Researcher: The target is an endolysin from Agrilactobacillus composti, possibly a single domain of it. Its site is formed mostly by strands and loops rich in aromatic and acidic residues.

The target sequence is: MHLLQIQQEMGRDSMANLFADVSSYQPDELTYIKDLGAMGVVVKATQGSADGTNYKNPKALNQTQSALKAGLQTHLYHYALYTGQQDAYNEADFFDSYAKELGFDGDCVMVVDVEDPGIAQTAVFDNTVAFLQRLRDLGWAKLAVYSMASWFLQDKLPTDDAIWVASYDVAQSGVDGATAWQFTNSYNGLPLDMSYDYTGLFTVEQF

The starting minibinder, 74 residues long, is: MGMKDRVLDAVEEGDEKAAKKLLAAFIKMKVGLPGVDVSKMNFEKHREDPEKYEILLRDLQSTKAEEYLEEILQ

Modeller: Every structure and binding outcome here is computed, with no affinity measurements behind it.

Researcher: The first design changes M to Q at position 29, in the binder's second helix, where methionine rests against target P117, M148 and W151. Does this damage binding?

Modeller: It doesn't; predicted binding is about the same, and the starting design remains the running best. Glutamine keeps only the M148 contact, suggesting that the others contribute little.

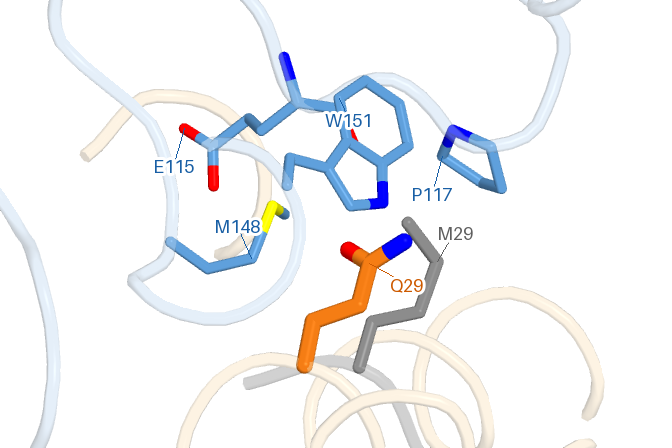
M to Q at position 29, with the old side chain gray, the new one orange, and target E115, P117, M148 and W151 blue. Only one of the repeated predictions is pictured each time, with dashes for its possible hydrogen bonds; the text goes by what most predictions agree on, which may be fewer bonds.

Researcher: Binder M1, just before the first helix, nestles among target D21, Y77, D113, Y146 and W164, its backbone hydrogen bonding to E115 and Y146. Does M to Y at position 1 strengthen the hold?

Modeller: No, predicted binding gets far weaker, and the binder cannot be placed reliably. A rigid ring probably fits this pocket less well than flexible methionine.

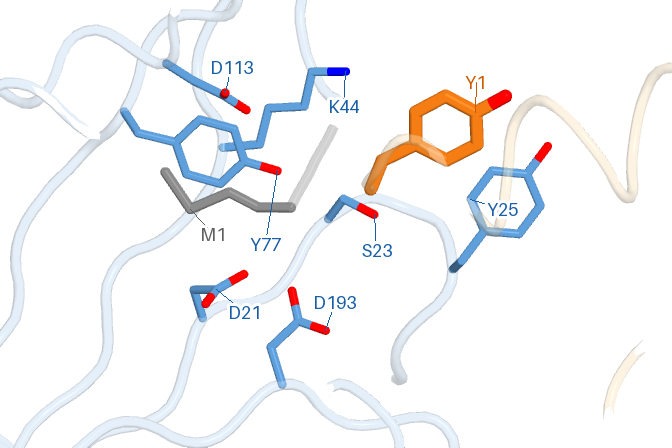
M to Y at position 1, overlaid on the earlier pose, near target D21, Y77 and D113.

Researcher: What consequence does A to S at position 65 have? This binder loop residue makes no lasting target contact.

Modeller: Predicted binding becomes stronger, making this the running best. Serine makes no lasting contact either. Binder Q61 trades target P191 for Y168 and a hydrogen bond to N185, while binder D59 leaves N185 and binder M3 loses its backbone bond to E115. Any benefit seems indirect.

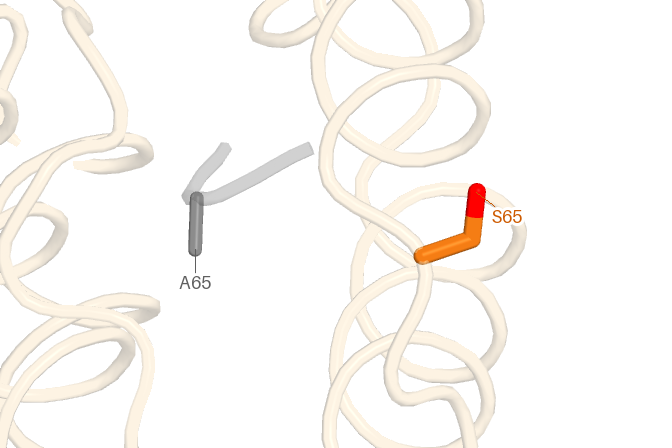
A to S at position 65, with the old binder overlaid on the new pose and no target residue nearby.

Researcher: Assess whether M to W at position 1, replacing the methionine held by target Y77, W164 and their neighbours, damages binding.

Modeller: It does; predicted binding suffers greatly. Tryptophan touches and hydrogen bonds to Y146 alone, and binder G2 loses its bond to target D113. The ring appears too bulky for the pocket.

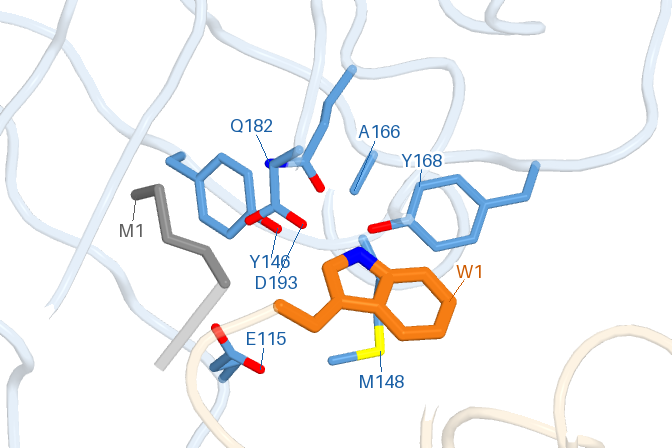
M to W at position 1, near target E115, Y146 and Y168.

Researcher: With binder S65 now present, does M to Y at position 1, in that same pocket, strengthen binding?

Modeller: No, modelled binding again gets far weaker, with no dependable pose. The apparent misfit persists in this background.

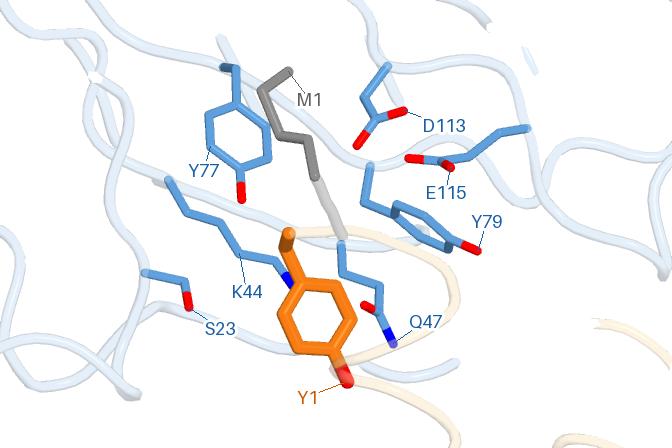
M to Y at position 1, overlaid on the earlier pose, near target Y77, Y79 and D113.

Researcher: Binder D5, in the first helix, hydrogen bonds to target S23, touches Y25 and forms a salt bridge with K44. What follows from D to M at position 5?

Modeller: Predicted binding becomes weaker. Methionine retains only the Y25 contact, so losing the carboxylate's polar interactions is the likely cost.

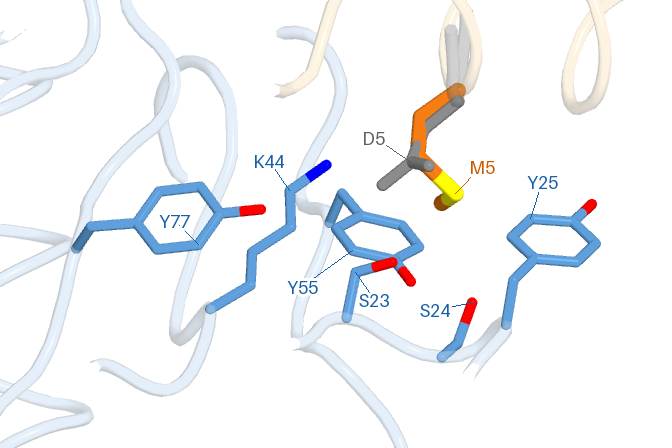
D to M at position 5, near target S23, Y25 and K44.

Researcher: Binder G2 starts the first helix, its backbone hydrogen bonding to target D113 and E115. Does G to Y at position 2 damage binding?

Modeller: It does; computed binding suffers badly, and no convincing arrangement emerges. Glycine's lack of a side chain probably lets the backbone approach those carboxylates.

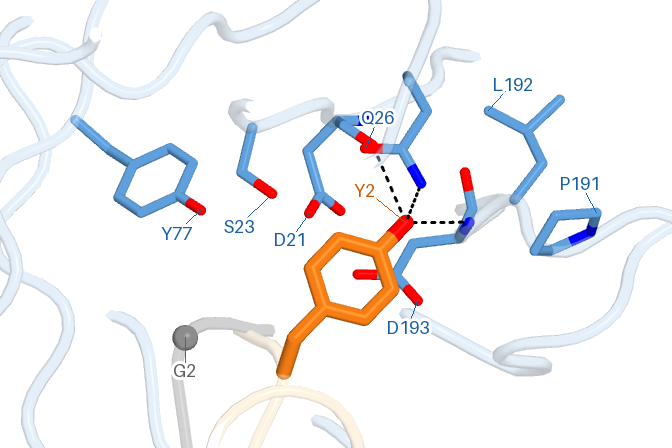
G to Y at position 2, with target D21, Y77 and D193.

Researcher: The next design combines M to F at position 3 with K to I at position 4, both in the first helix. Methionine touches target E115 and P117, and lysine pairs with D193. Do these mutations strengthen the hold?

Modeller: Yes, predicted binding strengthens, and both enter the running best. Phenylalanine keeps methionine's contacts and restores the backbone bond to E115, while isoleucine has no consistent target partner. Better packing at position 3 may help, but neither mutation can be credited alone.

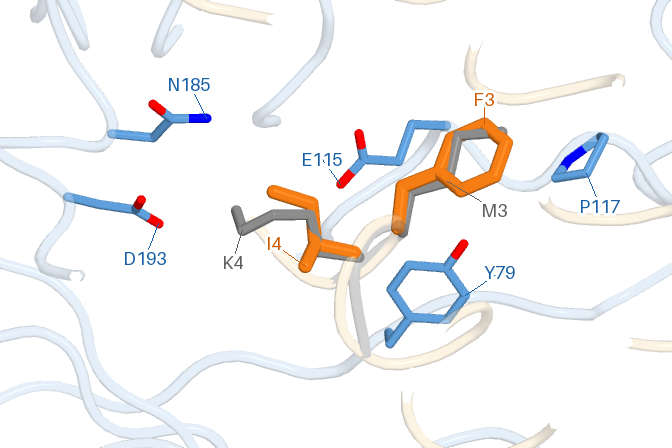
M to F at position 3 and K to I at position 4, near target E115, P117 and D193.

Researcher: In the same helix, binder R6 lies against target Y79 and forms a salt bridge with D116. What does R to W at position 6 do?

Modeller: Predicted binding becomes much weaker, and the binder's placement is uncertain. Tryptophan cannot replace the charge pairing, and its bulk may also interfere.

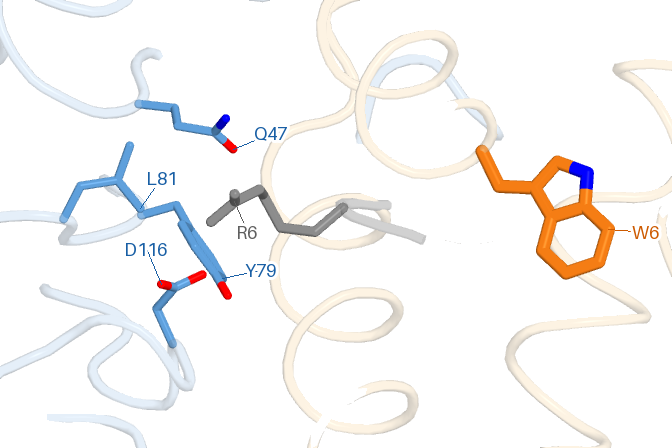
R to W at position 6, overlaid on the earlier pose, near target Y79, L81 and D116.

Researcher: Binder L8, also in the first helix, leans on target Y25. Assess whether L to R at position 8 damages binding.

Modeller: It does; predicted binding suffers. Arginine still touches Y25, but binder D5 loses its bridge to target K44. Binder R58 exchanges its bonds with target N185 and D193 for contacts with S186 and G189, while binder K30 gains a bond to Y146. The lost salt bridges may together outweigh the gains.

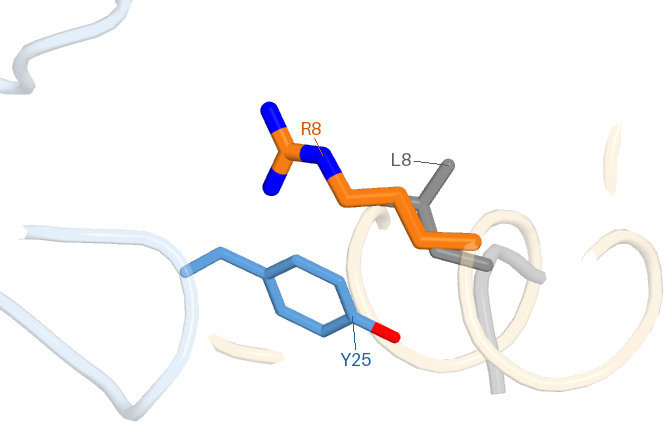
L to R at position 8, beside target Y25.

Researcher: Does D to S at position 5, together with R to H at position 58, strengthen binding? Aspartate engages target S23, Y25 and K44. Arginine, in the fourth helix, touches target N185 and P191, bonds to the N185 backbone and pairs with D193.

Modeller: No, predicted binding gets far weaker. Serine keeps S23 and Y25, while histidine only grazes S186 and P191. Losing both salt bridges plausibly matters, though each mutation's share is unknown.

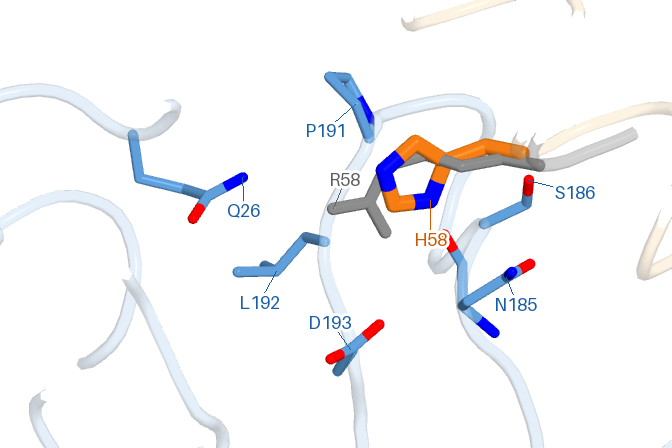
R to H at position 58, near target N185, S186, P191 and D193.

Researcher: Binder F3 sits against target E115 and P117, with a backbone bond to E115. What consequence does F to D at position 3 have?

Modeller: Modelled binding becomes far weaker. Aspartate loses P117 and the backbone bond, and puts a negative charge against E115. Repulsion and poorer packing probably both contribute.

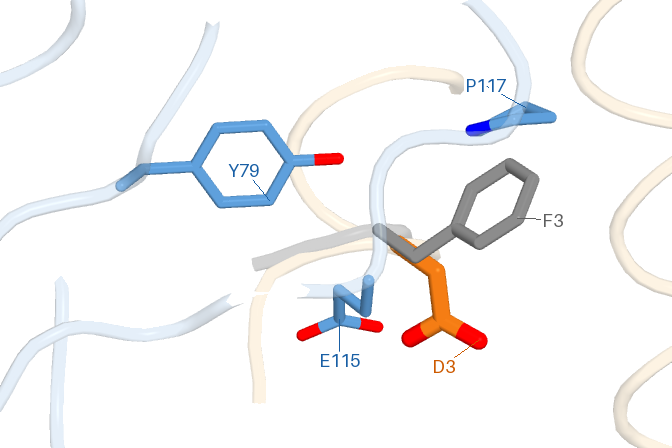
F to D at position 3, near target Y79, E115 and P117.

Researcher: Consider G to I at position 2 with K to R at position 30. Glycine bonds to target D113 and E115; lysine, in the second helix, pairs with E115 and touches M148. Does the combination damage binding?

Modeller: It does; predicted binding suffers severely. Arginine preserves lysine's contacts. Isoleucine keeps the E115 bond and touches N185 but loses D113, and binder F3 stops packing against E115. Crowding at position 2 is the likelier cause, although this design doesn't isolate it.

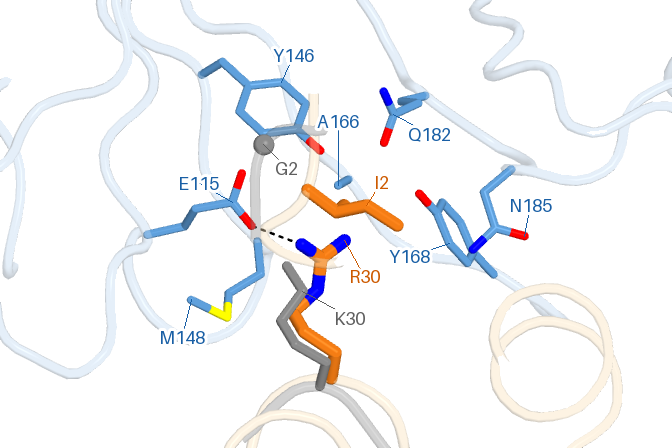
G to I at position 2 and K to R at position 30, near target E115, M148 and N185.

Researcher: Does M to E at position 1, with M to F at position 29, strengthen the hold? The first methionine fills its pocket, and the second touches target P117 and W151.

Modeller: No, predicted binding gets much weaker, with no trustworthy pose. Burying glutamate near target D21 and D113 is probably unfavourable, but phenylalanine could contribute too.

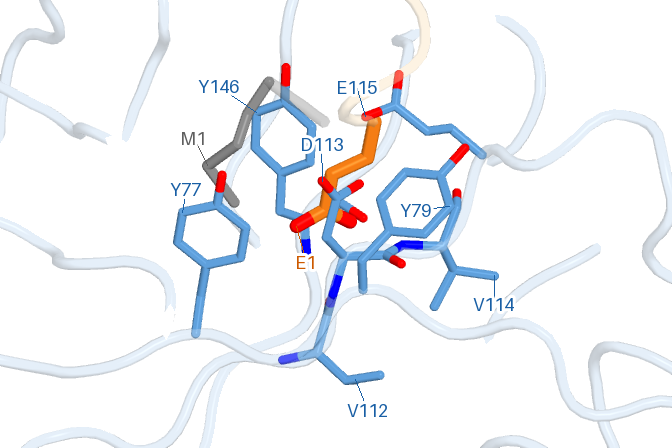
M to E at position 1, overlaid on the earlier pose, near target Y77, D113 and Y146.

Researcher: Binder E12, in the first helix, hydrogen bonds to target Y25. How does E to K at position 12 affect binding?

Modeller: Predicted binding becomes stronger, and this is now the running best. Lysine lies against Y25 in place of the hydrogen bond. Positive charge may suit this acidic site, but the contacts alone don't explain the gain.

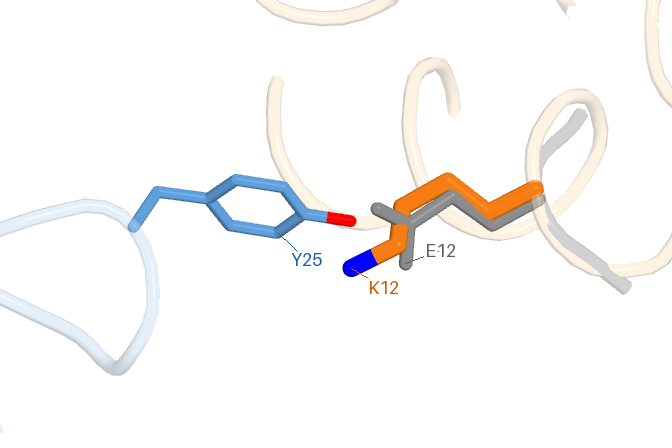
E to K at position 12, beside target Y25.

Researcher: Assess whether F to L at position 3, replacing the ring against target E115 and P117, damages binding.

Modeller: It doesn't; predicted binding is roughly stable, and the running best keeps phenylalanine. Leucine touches both residues, though the backbone bond to E115 disappears, as does binder D5's bridge to target K44. Hydrophobic packing seems sufficient here, and neither lost interaction appears indispensable.

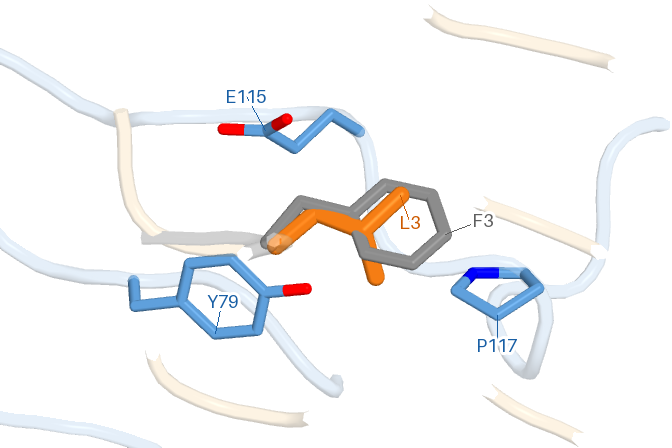
F to L at position 3, near target Y79, E115 and P117.

Researcher: Which design is best overall?

Modeller: The one carrying F3, I4, K12 and S65. It is predicted to bind far better than the start, with a confidently modelled interface.

Its sequence is: MGFIDRVLDAVKEGDEKAAKKLLAAFIKMKVGLPGVDVSKMNFEKHREDPEKYEILLRDLQSTKSEEYLEEILQ

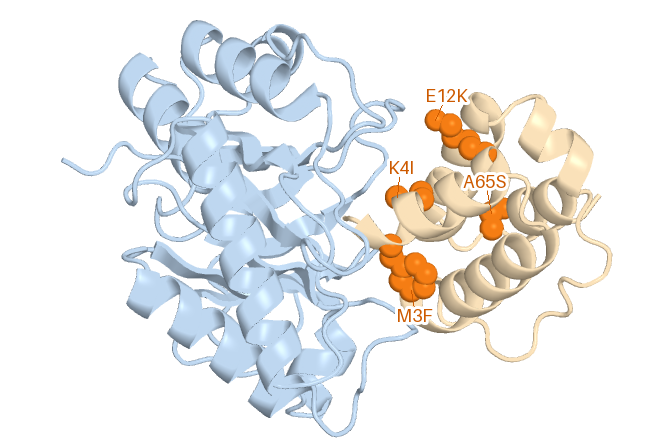
The whole final complex, with the target pale blue, the binder pale orange, and side chains that differ from the start as orange spheres.

Researcher: What does this target want from a binder?

Modeller: The predictions favor an interface anchored by the binder's amino terminus: flexible methionine at position 1 in the pocket lined by target Y77, Y146 and W164, glycine at 2 beside D113 and E115, and a hydrophobic residue such as phenylalanine or leucine at 3 against P117.

Around that anchor, they favor aspartate at 5 facing target S23 and K44, arginine at 6 facing Y79 and D116, and leucine at 8 and lysine at 12 along Y25. Arginine at 58, facing target D193, looks useful, though it is changed only in a pair. Position 29 tolerates glutamine, and serine at 65 seems to help indirectly.

They argue against large aromatic rings at positions 1 and 6, bulk at 2, methionine at 5, arginine at 8, and negative charge at 3 and probably at 1.